Scientist: The starting design is a 71-residue minibinder against a glycerophosphodiester phosphodiesterase family protein from Eubacteriales.

Target: MGDTKIWAHRGASEYAPENTLEAFELAVAQGADGVELDVQLTKDGELVVIHDETIDRTSNGRGNVIEYTLKELKNFNFNCSNPNYVYAEIPTLKEVYELLKPTNLIINVELKTGIIFYEGIEEKVLKLSKDMDFEDRVIYSSFNHYTIKKIKELNNKARTGLLYCDGWIGILEYAKN

Binder: RRRSFEIGIFFDEDKLLVRYREGGISLWTDIPLDEPNTPVEIGDLIVIRLEDGSFLVRFTDASDDDWRLLR

Structure prediction before any mutation:
């Protein structure tokens, strides 16, 4: 295992509610080399950290993220029904950057553009990372490889990753001879 | 019927890195993928980087003709 690094997927999500500040705090405490998180846009254009396009699985609410404002989303409990956490908020990406700024962790930011094509999300994520001096600490990833191409067009120094998932795509492709 | 995988291919610090998430566990392990045409085992997968920048992937226990091409 040459240069093996440990990434906390959605934070320390085995122990704390996934994609919450609590999960990222715990990942730092556990000595992870980085965290992975998922970003989507709210109705009012805020970058929030959540894996699903809906809030049903991770909160006490129902419905699509894109159909709520940030203020409305902050009113739900995103504790993932975890018995060790009475309450957790959905974070903004800015709040995660603020939390992780005093650390040395690298952040893998997954842009969730495979189902809903959030207009402007690439620009928003890049601007936030620049404004907070996080450009050297963020790696942008997506299953939508066109999103990654656009990120590189907007900032050719951006660190990126291409994601592949056989079970996520309903139609399988194979190499033709 | 078909087994699924999730894999990320990252160009970090002038290195190719393969990030693999095993089943439902929360941690990812990076394994360098620097040499073209060289099989690298990553959990249940074998990954080969091709010289044209594409990748071949299959499960370690699948037949030799069950490669998936990733571009």
């Amino acid at each position: 295992m040459g240069d093996t690094k440990i990434w906390a997927h959605r934070g320390a999500s085995e122990y704390a509610p996934e994609n919450t500040l609590e999960a990222f705090e715990l990942a730092v405490a556990q000595g992870a080399d980085g965290v992975e998180l998922d970003v989507q846009l709210t109705k009012d254009g805020e970058l929030v950290v959540i894996h699903d396009e809906t809030i049903d699985r991770t909160s006490n609410g129902r419905g699509n993220v894109i159909e709520y404002t940030l203020k409305e989303l902050k009113n739900f409990n995103f504790n993932c029904s975890n018995p060790n956490y009475v309450y957790a908020e959905i974070p903004t990406l800015k709040e995660v950057y603020e939390l992780l700024k005093p650390t040395n962790l690298i952040i893998n930011v997954e842009l969730k553009t495979g189902i809903i094509f959030y207009e402007g999300i690439e620009e928003k994520v890049l601007k936030l990372s620049k404004d907070m001096d996080f450009e050297d600490r963020v790696i942008y990833s997506s299953f939508n490889h066109y999103t990654i191409k656009k990120i590189k067009e907007l900032n050719n120094k951006a660190r990126t990753g291409l994601l592949y998932c056989d079970g996520w795509i309903g139609i399988l492709e194979y190499a033709k001879n | 019927r078909r087994r699924s995988f999730e894999i990320g291919i990252f160009f970090d610090e002038d290195k190719l890195l393969v990030r693999y998430r095993e089943g439902g566990i929360s941690l990812w392990t990076d394994i360098p993928l620097d040499e073209p045409n060289t099989p690298v085992e990553i959990g249940d997968l074998i990954v080969i980087r091709l010289e044209d920048g594409s990748f071949l992937v299959r499960f370690t226990d699948a037949s030799d003709d069950d490669w998936r091409l990733l571009r």

How does it sit?

Colleague: Binder strand 1 pairs with the target backbone at Thr160, Leu162 and Tyr164, and strand 3 pairs at the target's Trp7 and His9. Structures and binding outcomes here are all predicted, not measured.

Scientist: If we make p.Glu6Met and p.Asp12Glu in the binder, do we lose affinity?

Colleague: No, predicted affinity is kept. Met6 still touches target Phe143 but loses Cys165. Glu12 keeps the salt bridge to target Arg159 but leaves Ile139. The pose shifts, and the starting design remains the incumbent, our best so far.

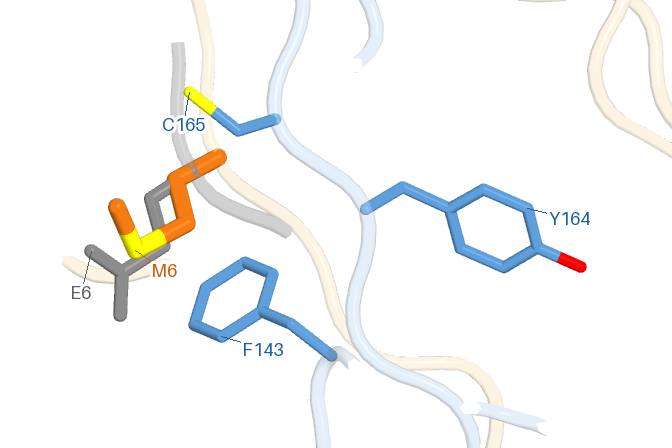
Mutation p.Glu6Met near target Phe143, Tyr164 and Cys165, with the old side chain gray, the new orange and target residues blue. These views use one predicted model apiece and draw its polar contacts as dashes; the text counts only contacts that most of the models share.

Scientist: Would p.Gly24Asp make the binder better?

Colleague: Probably, yes, and it becomes the incumbent. This loop position had no steady contact and now puts a negative charge near target Glu14, which should repel it. Binder Ile7 also stops packing against target Tyr164. The contacts don't explain the gain.

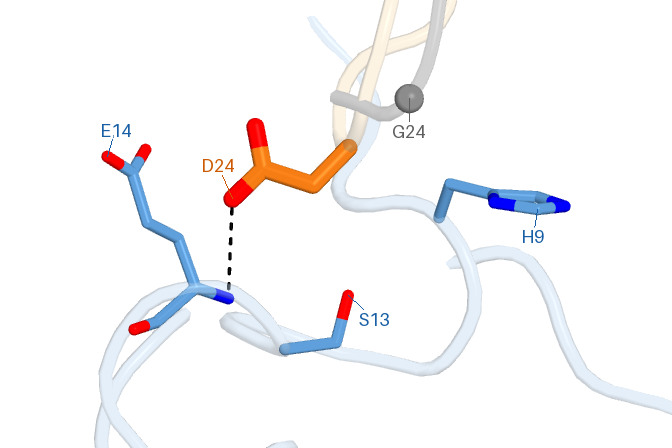
Mutation p.Gly24Asp near target His9, Ser13 and Glu14, with the old binder laid onto the new pose.

Scientist: I'm worried p.Phe5Ala with p.Arg21Met might wreck binding. Should I be?

Colleague: Yes, binding is predicted to worsen. Ala5 keeps the backbone hydrogen bond to target Asp166 but loses the ring's packing there, while Met21 rests on target His9 as arginine did. The missing ring may be the cost, though neither mutation is isolated.

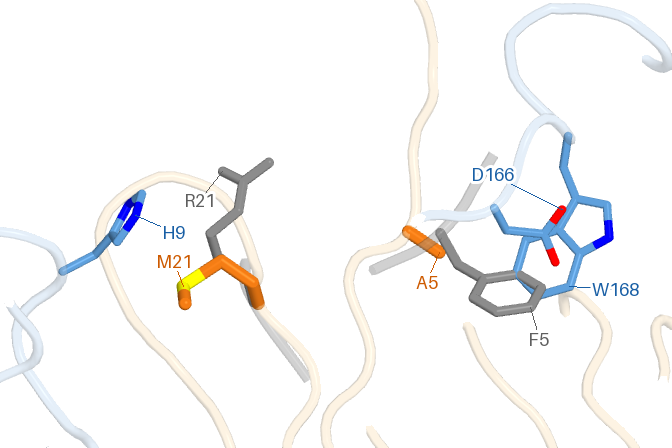
Mutations p.Phe5Ala and p.Arg21Met with target His9, Asp166 and Trp168.

Scientist: Does combining p.Glu6Ile, p.Ile7Asn and p.Phe10Ala leave binding intact?

Colleague: No, it severely impairs predicted binding, leaving no reliable pose. All three lie in strand 1. In the incumbent, Glu6 touches target Phe143, Ile7 pairs with target Tyr164, and Phe10 covers target Asn108, Ile139, Ser141, Gly161 and Leu163. Alanine cannot fill that space, but the blame may be shared.

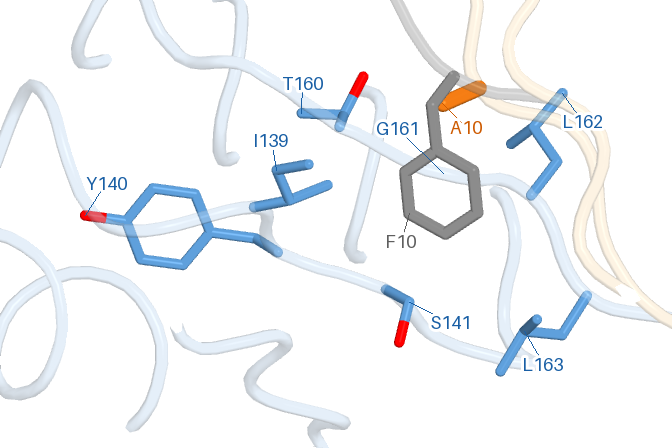
Mutation p.Phe10Ala with target residues including Ile139, Ser141, Gly161 and Leu163.

Scientist: Does binding get worse or better with p.Phe5Trp and p.Ile7Val?

Colleague: Most likely neither. Trp5 extends the packing from target Asp166 to Tyr164 and Cys165 and adds a hydrogen bond to Asp166. Val7 retains the backbone bond to target Tyr164. Despite the extra contact, the incumbent stays.

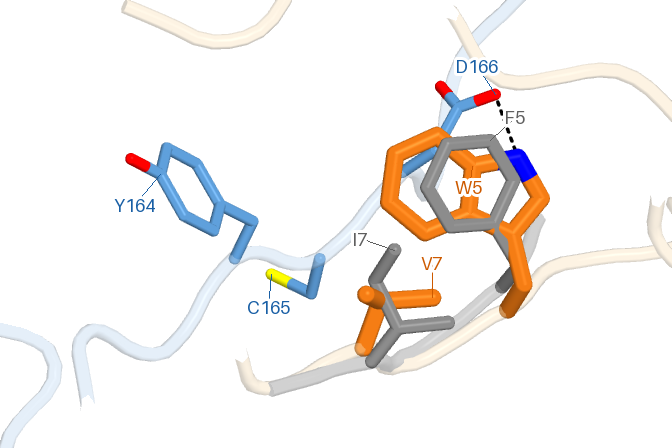
Mutations p.Phe5Trp and p.Ile7Val with target Tyr164, Cys165 and Asp166.

Scientist: If we make p.Phe5Trp, p.Arg21Val and p.Ile42Val, do we lose affinity?

Colleague: No, we are predicted to gain it, and all three carry forward. Trp5 again spreads across target Tyr164 to Asp166, Val21 keeps the packing on target His9, and position 42 stays off the interface. Binder Gly23 gains a hydrogen bond to target His9 and binder Asp24 touches target Ser13, although binder Arg68 loses its salt bridge to target Asp166. The shorter valine may let that loop settle closer, but no mutation earns the credit alone.

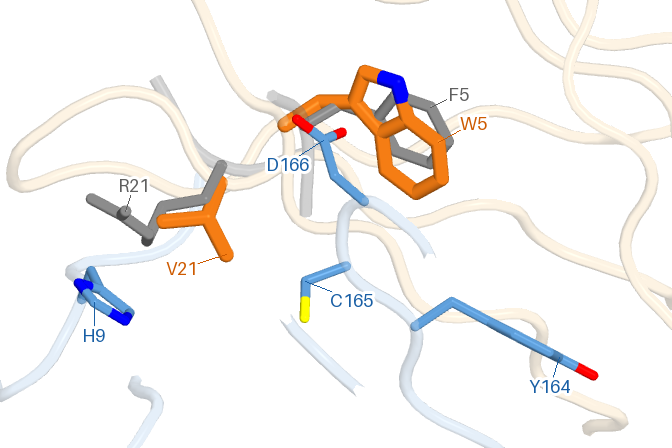
Mutations p.Phe5Trp and p.Arg21Val with target His9, Tyr164, Cys165 and Asp166.

Scientist: Would p.Trp5Arg, p.Trp28Gln and p.Glu35Leu make the binder better?

Colleague: Probably not; it looks far worse, with no dependable placement. Besides Trp5's ring, we remove that of Trp28 in strand 3, which lies against target Trp7 and Asn108. Flexible polar side chains plausibly replace those broad surfaces poorly. Binder Glu35 had no steady contact to lose.

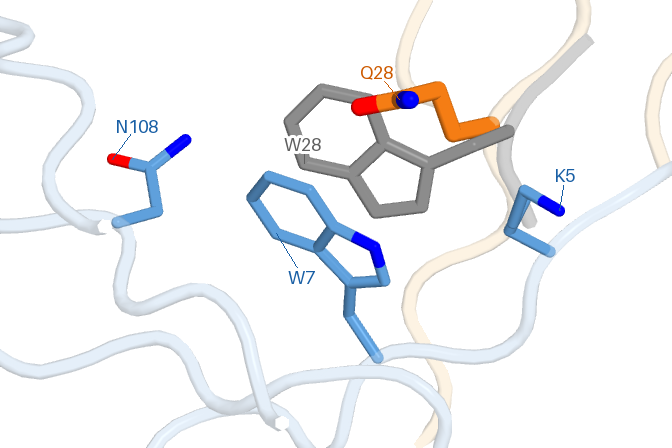
Mutation p.Trp28Gln with target Lys5, Trp7 and Asn108.

Scientist: I'm worried about p.Phe10Val with p.Leu70Pro. Should I be?

Colleague: Yes, binding is predicted to worsen greatly. Of Phe10's broad target patch, Val10 reaches only Ile139 and Gly161. Pro70 still touches target Tyr164 and adds contacts, but proline could distort strand 7. Both mutants that shrink Phe10 fare badly, suggesting its bulk matters, though neither isolates it.

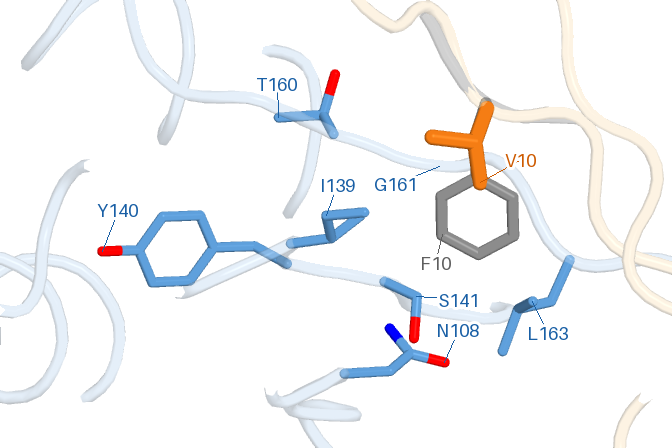
Mutation p.Phe10Val with target residues including Asn108, Ile139, Gly161 and Leu163.

Scientist: Does p.Ser4Arg with p.Glu51Pro leave binding intact?

Colleague: No, it impairs predicted binding. Ser4 only grazed target Asp166, whereas Arg4 hydrogen-bonds to its backbone. Position 51 stays off the interface. However, binder Phe10 loses target Asn108 and Leu163, which may outweigh the new bond.

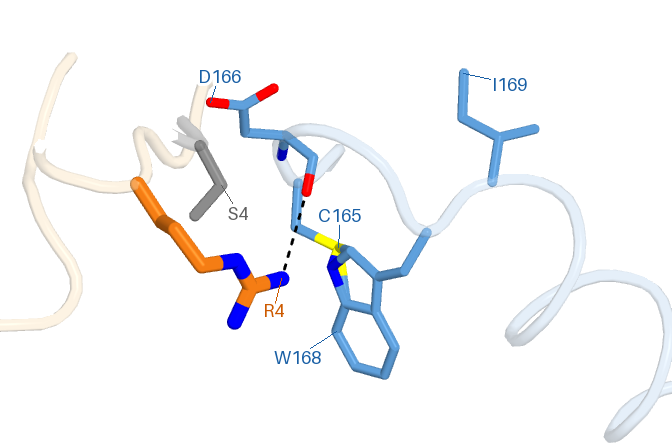
Mutation p.Ser4Arg with target Cys165, Asp166, Trp168 and Ile169.

Scientist: Does binding get worse or better with p.Ile7Leu and p.Arg68Gln?

Colleague: Worse, most likely. Leu7 preserves the backbone bond to target Tyr164, and Gln68 hydrogen-bonds to target Asp166, which arginine was only brushing. These contacts don't explain the decline. Leucine favors strands less than isoleucine does, which might contribute.

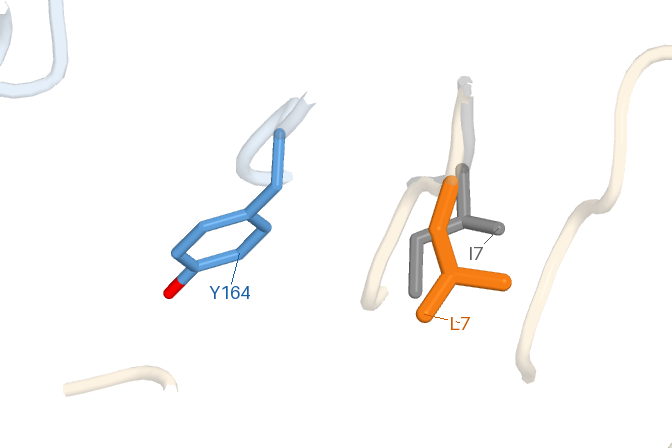
Mutation p.Ile7Leu beside target Tyr164.

Scientist: If we make p.Ile7Val and p.Leu33Lys, do we lose affinity?

Colleague: No, predicted affinity rises, giving a new incumbent. Val7 keeps the backbone bond to target Tyr164 and adds packing against it, and binder Arg68 regains its salt bridge to target Asp166. Loop position 33 makes no steady contact either way. Valine suits strands, but it appeared earlier in a neutral pair, so I can't credit it alone.

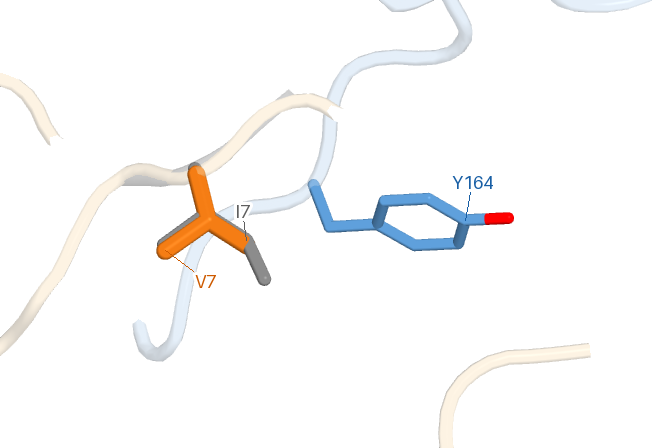
Mutation p.Ile7Val beside target Tyr164.

Scientist: Would p.Ser26Ala, p.Thr38Val and p.Arg68Val make the binder better?

Colleague: Probably not; it looks unchanged. Ala26 keeps serine's backbone bond to target Trp7, and position 38 remains off the interface. Val68 gives up the salt bridge to target Asp166, so that bridge seems dispensable here.

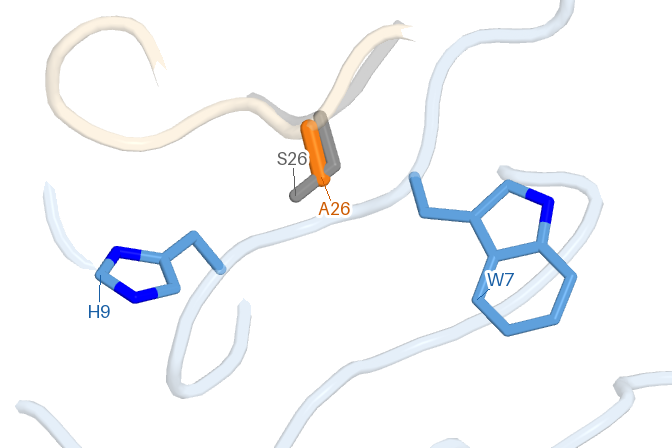
Mutation p.Ser26Ala, from the triple mutant, with target Trp7 and His9.

Scientist: Should I worry about p.Ser26Ala alone?

Colleague: No, predicted binding is about the same, so the incumbent stays. The bond to target Trp7 persists, and binder Leu27 regains contact with target Ile6. Strand pairing uses the backbone, so the serine hydroxyl appears unnecessary.

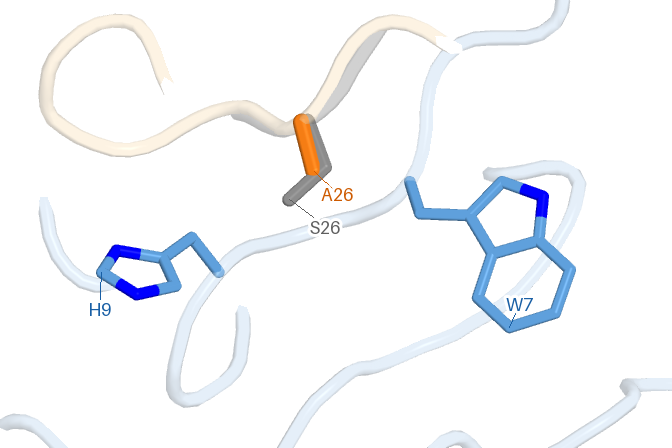
Mutation p.Ser26Ala alone, with target Trp7 and His9.

Scientist: Does p.Val7Arg with p.Gly23Ser leave binding intact?

Colleague: No, predicted binding is much weaker, and no credible pose emerges. Arginine puts a long, charged chain where valine sat against target Tyr164. Gly23's backbone bonded to target His9, perhaps using a loop shape that serine resists. Either could be responsible.

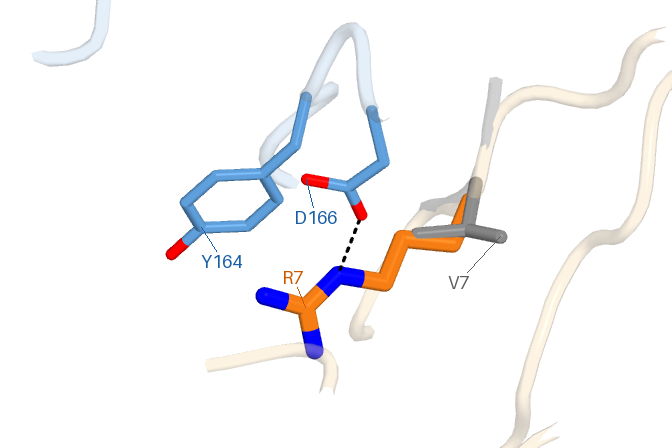
Mutation p.Val7Arg with target Tyr164 and Asp166.

Scientist: Does binding get worse or better with p.Asp12Glu alone?

Colleague: Most likely neither. Glu12 loses aspartate's packing against target Arg159 but preserves the salt bridge, so either acid seems to serve. We keep Asp12.

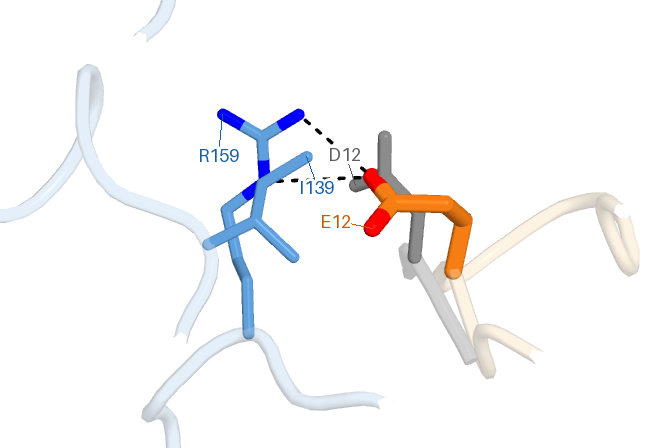
Mutation p.Asp12Glu with target Ile139 and Arg159.

Scientist: If we make p.Ile9Ser, do we lose affinity?

Colleague: Yes, predicted affinity falls sharply, and the complex can't be modelled with confidence. Ile9 pairs with target Leu162 and packs against target Tyr164. Small, polar serine probably sacrifices both that hydrophobic contact and support for strand 1. Here a single mutation accounts for the loss.

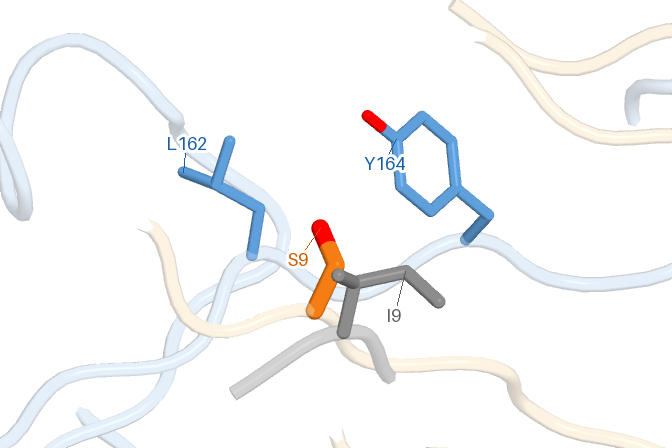
Mutation p.Ile9Ser with target Leu162 and Tyr164.

Scientist: Which design comes out best overall?

Colleague: The incumbent, carrying p.Phe5Trp, p.Ile7Val, p.Arg21Val, p.Gly24Asp, p.Leu33Lys and p.Ile42Val. It is predicted to bind far better than the start, with a confidently modelled interface.

Final binder: RRRSWEVGIFFDEDKLLVRYVEGDISLWTDIPKDEPNTPVEVGDLIVIRLEDGSFLVRFTDASDDDWRLLR

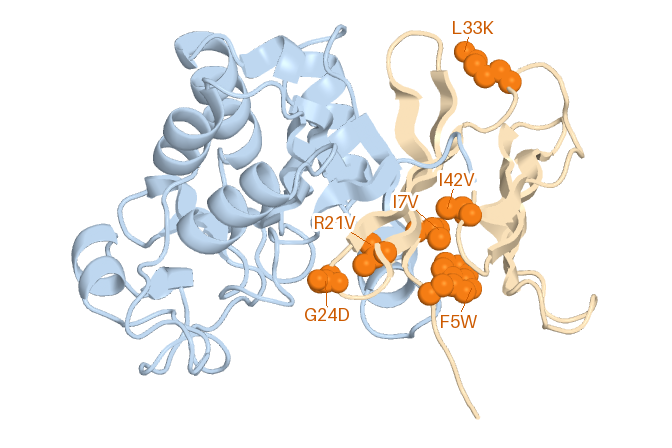
The whole final complex, target pale blue and binder pale orange, with side chains that differ from the start as orange spheres.

Scientist: So what does this target want?

Colleague: The predictions favor two paired strands, one along target Thr160 to Tyr164 and one along target Lys5 to His9, supported by hydrophobic packing. On the binder, that means isoleucine at 9, the clearest requirement, and valine or isoleucine at 7, both beside target Tyr164. Large aromatics at 5, 10 and 28 are also favored, though that evidence comes from combined mutations.

Binder Asp24 helps for unclear reasons, in a loop where the best design also has Val21 and Gly23 against target His9. Either acid at binder position 12 suits target Arg159, while the Ser26 hydroxyl and Arg68 salt bridge look optional. The predictions argue against shrinking the aromatics or putting polar side chains at 7 and 9.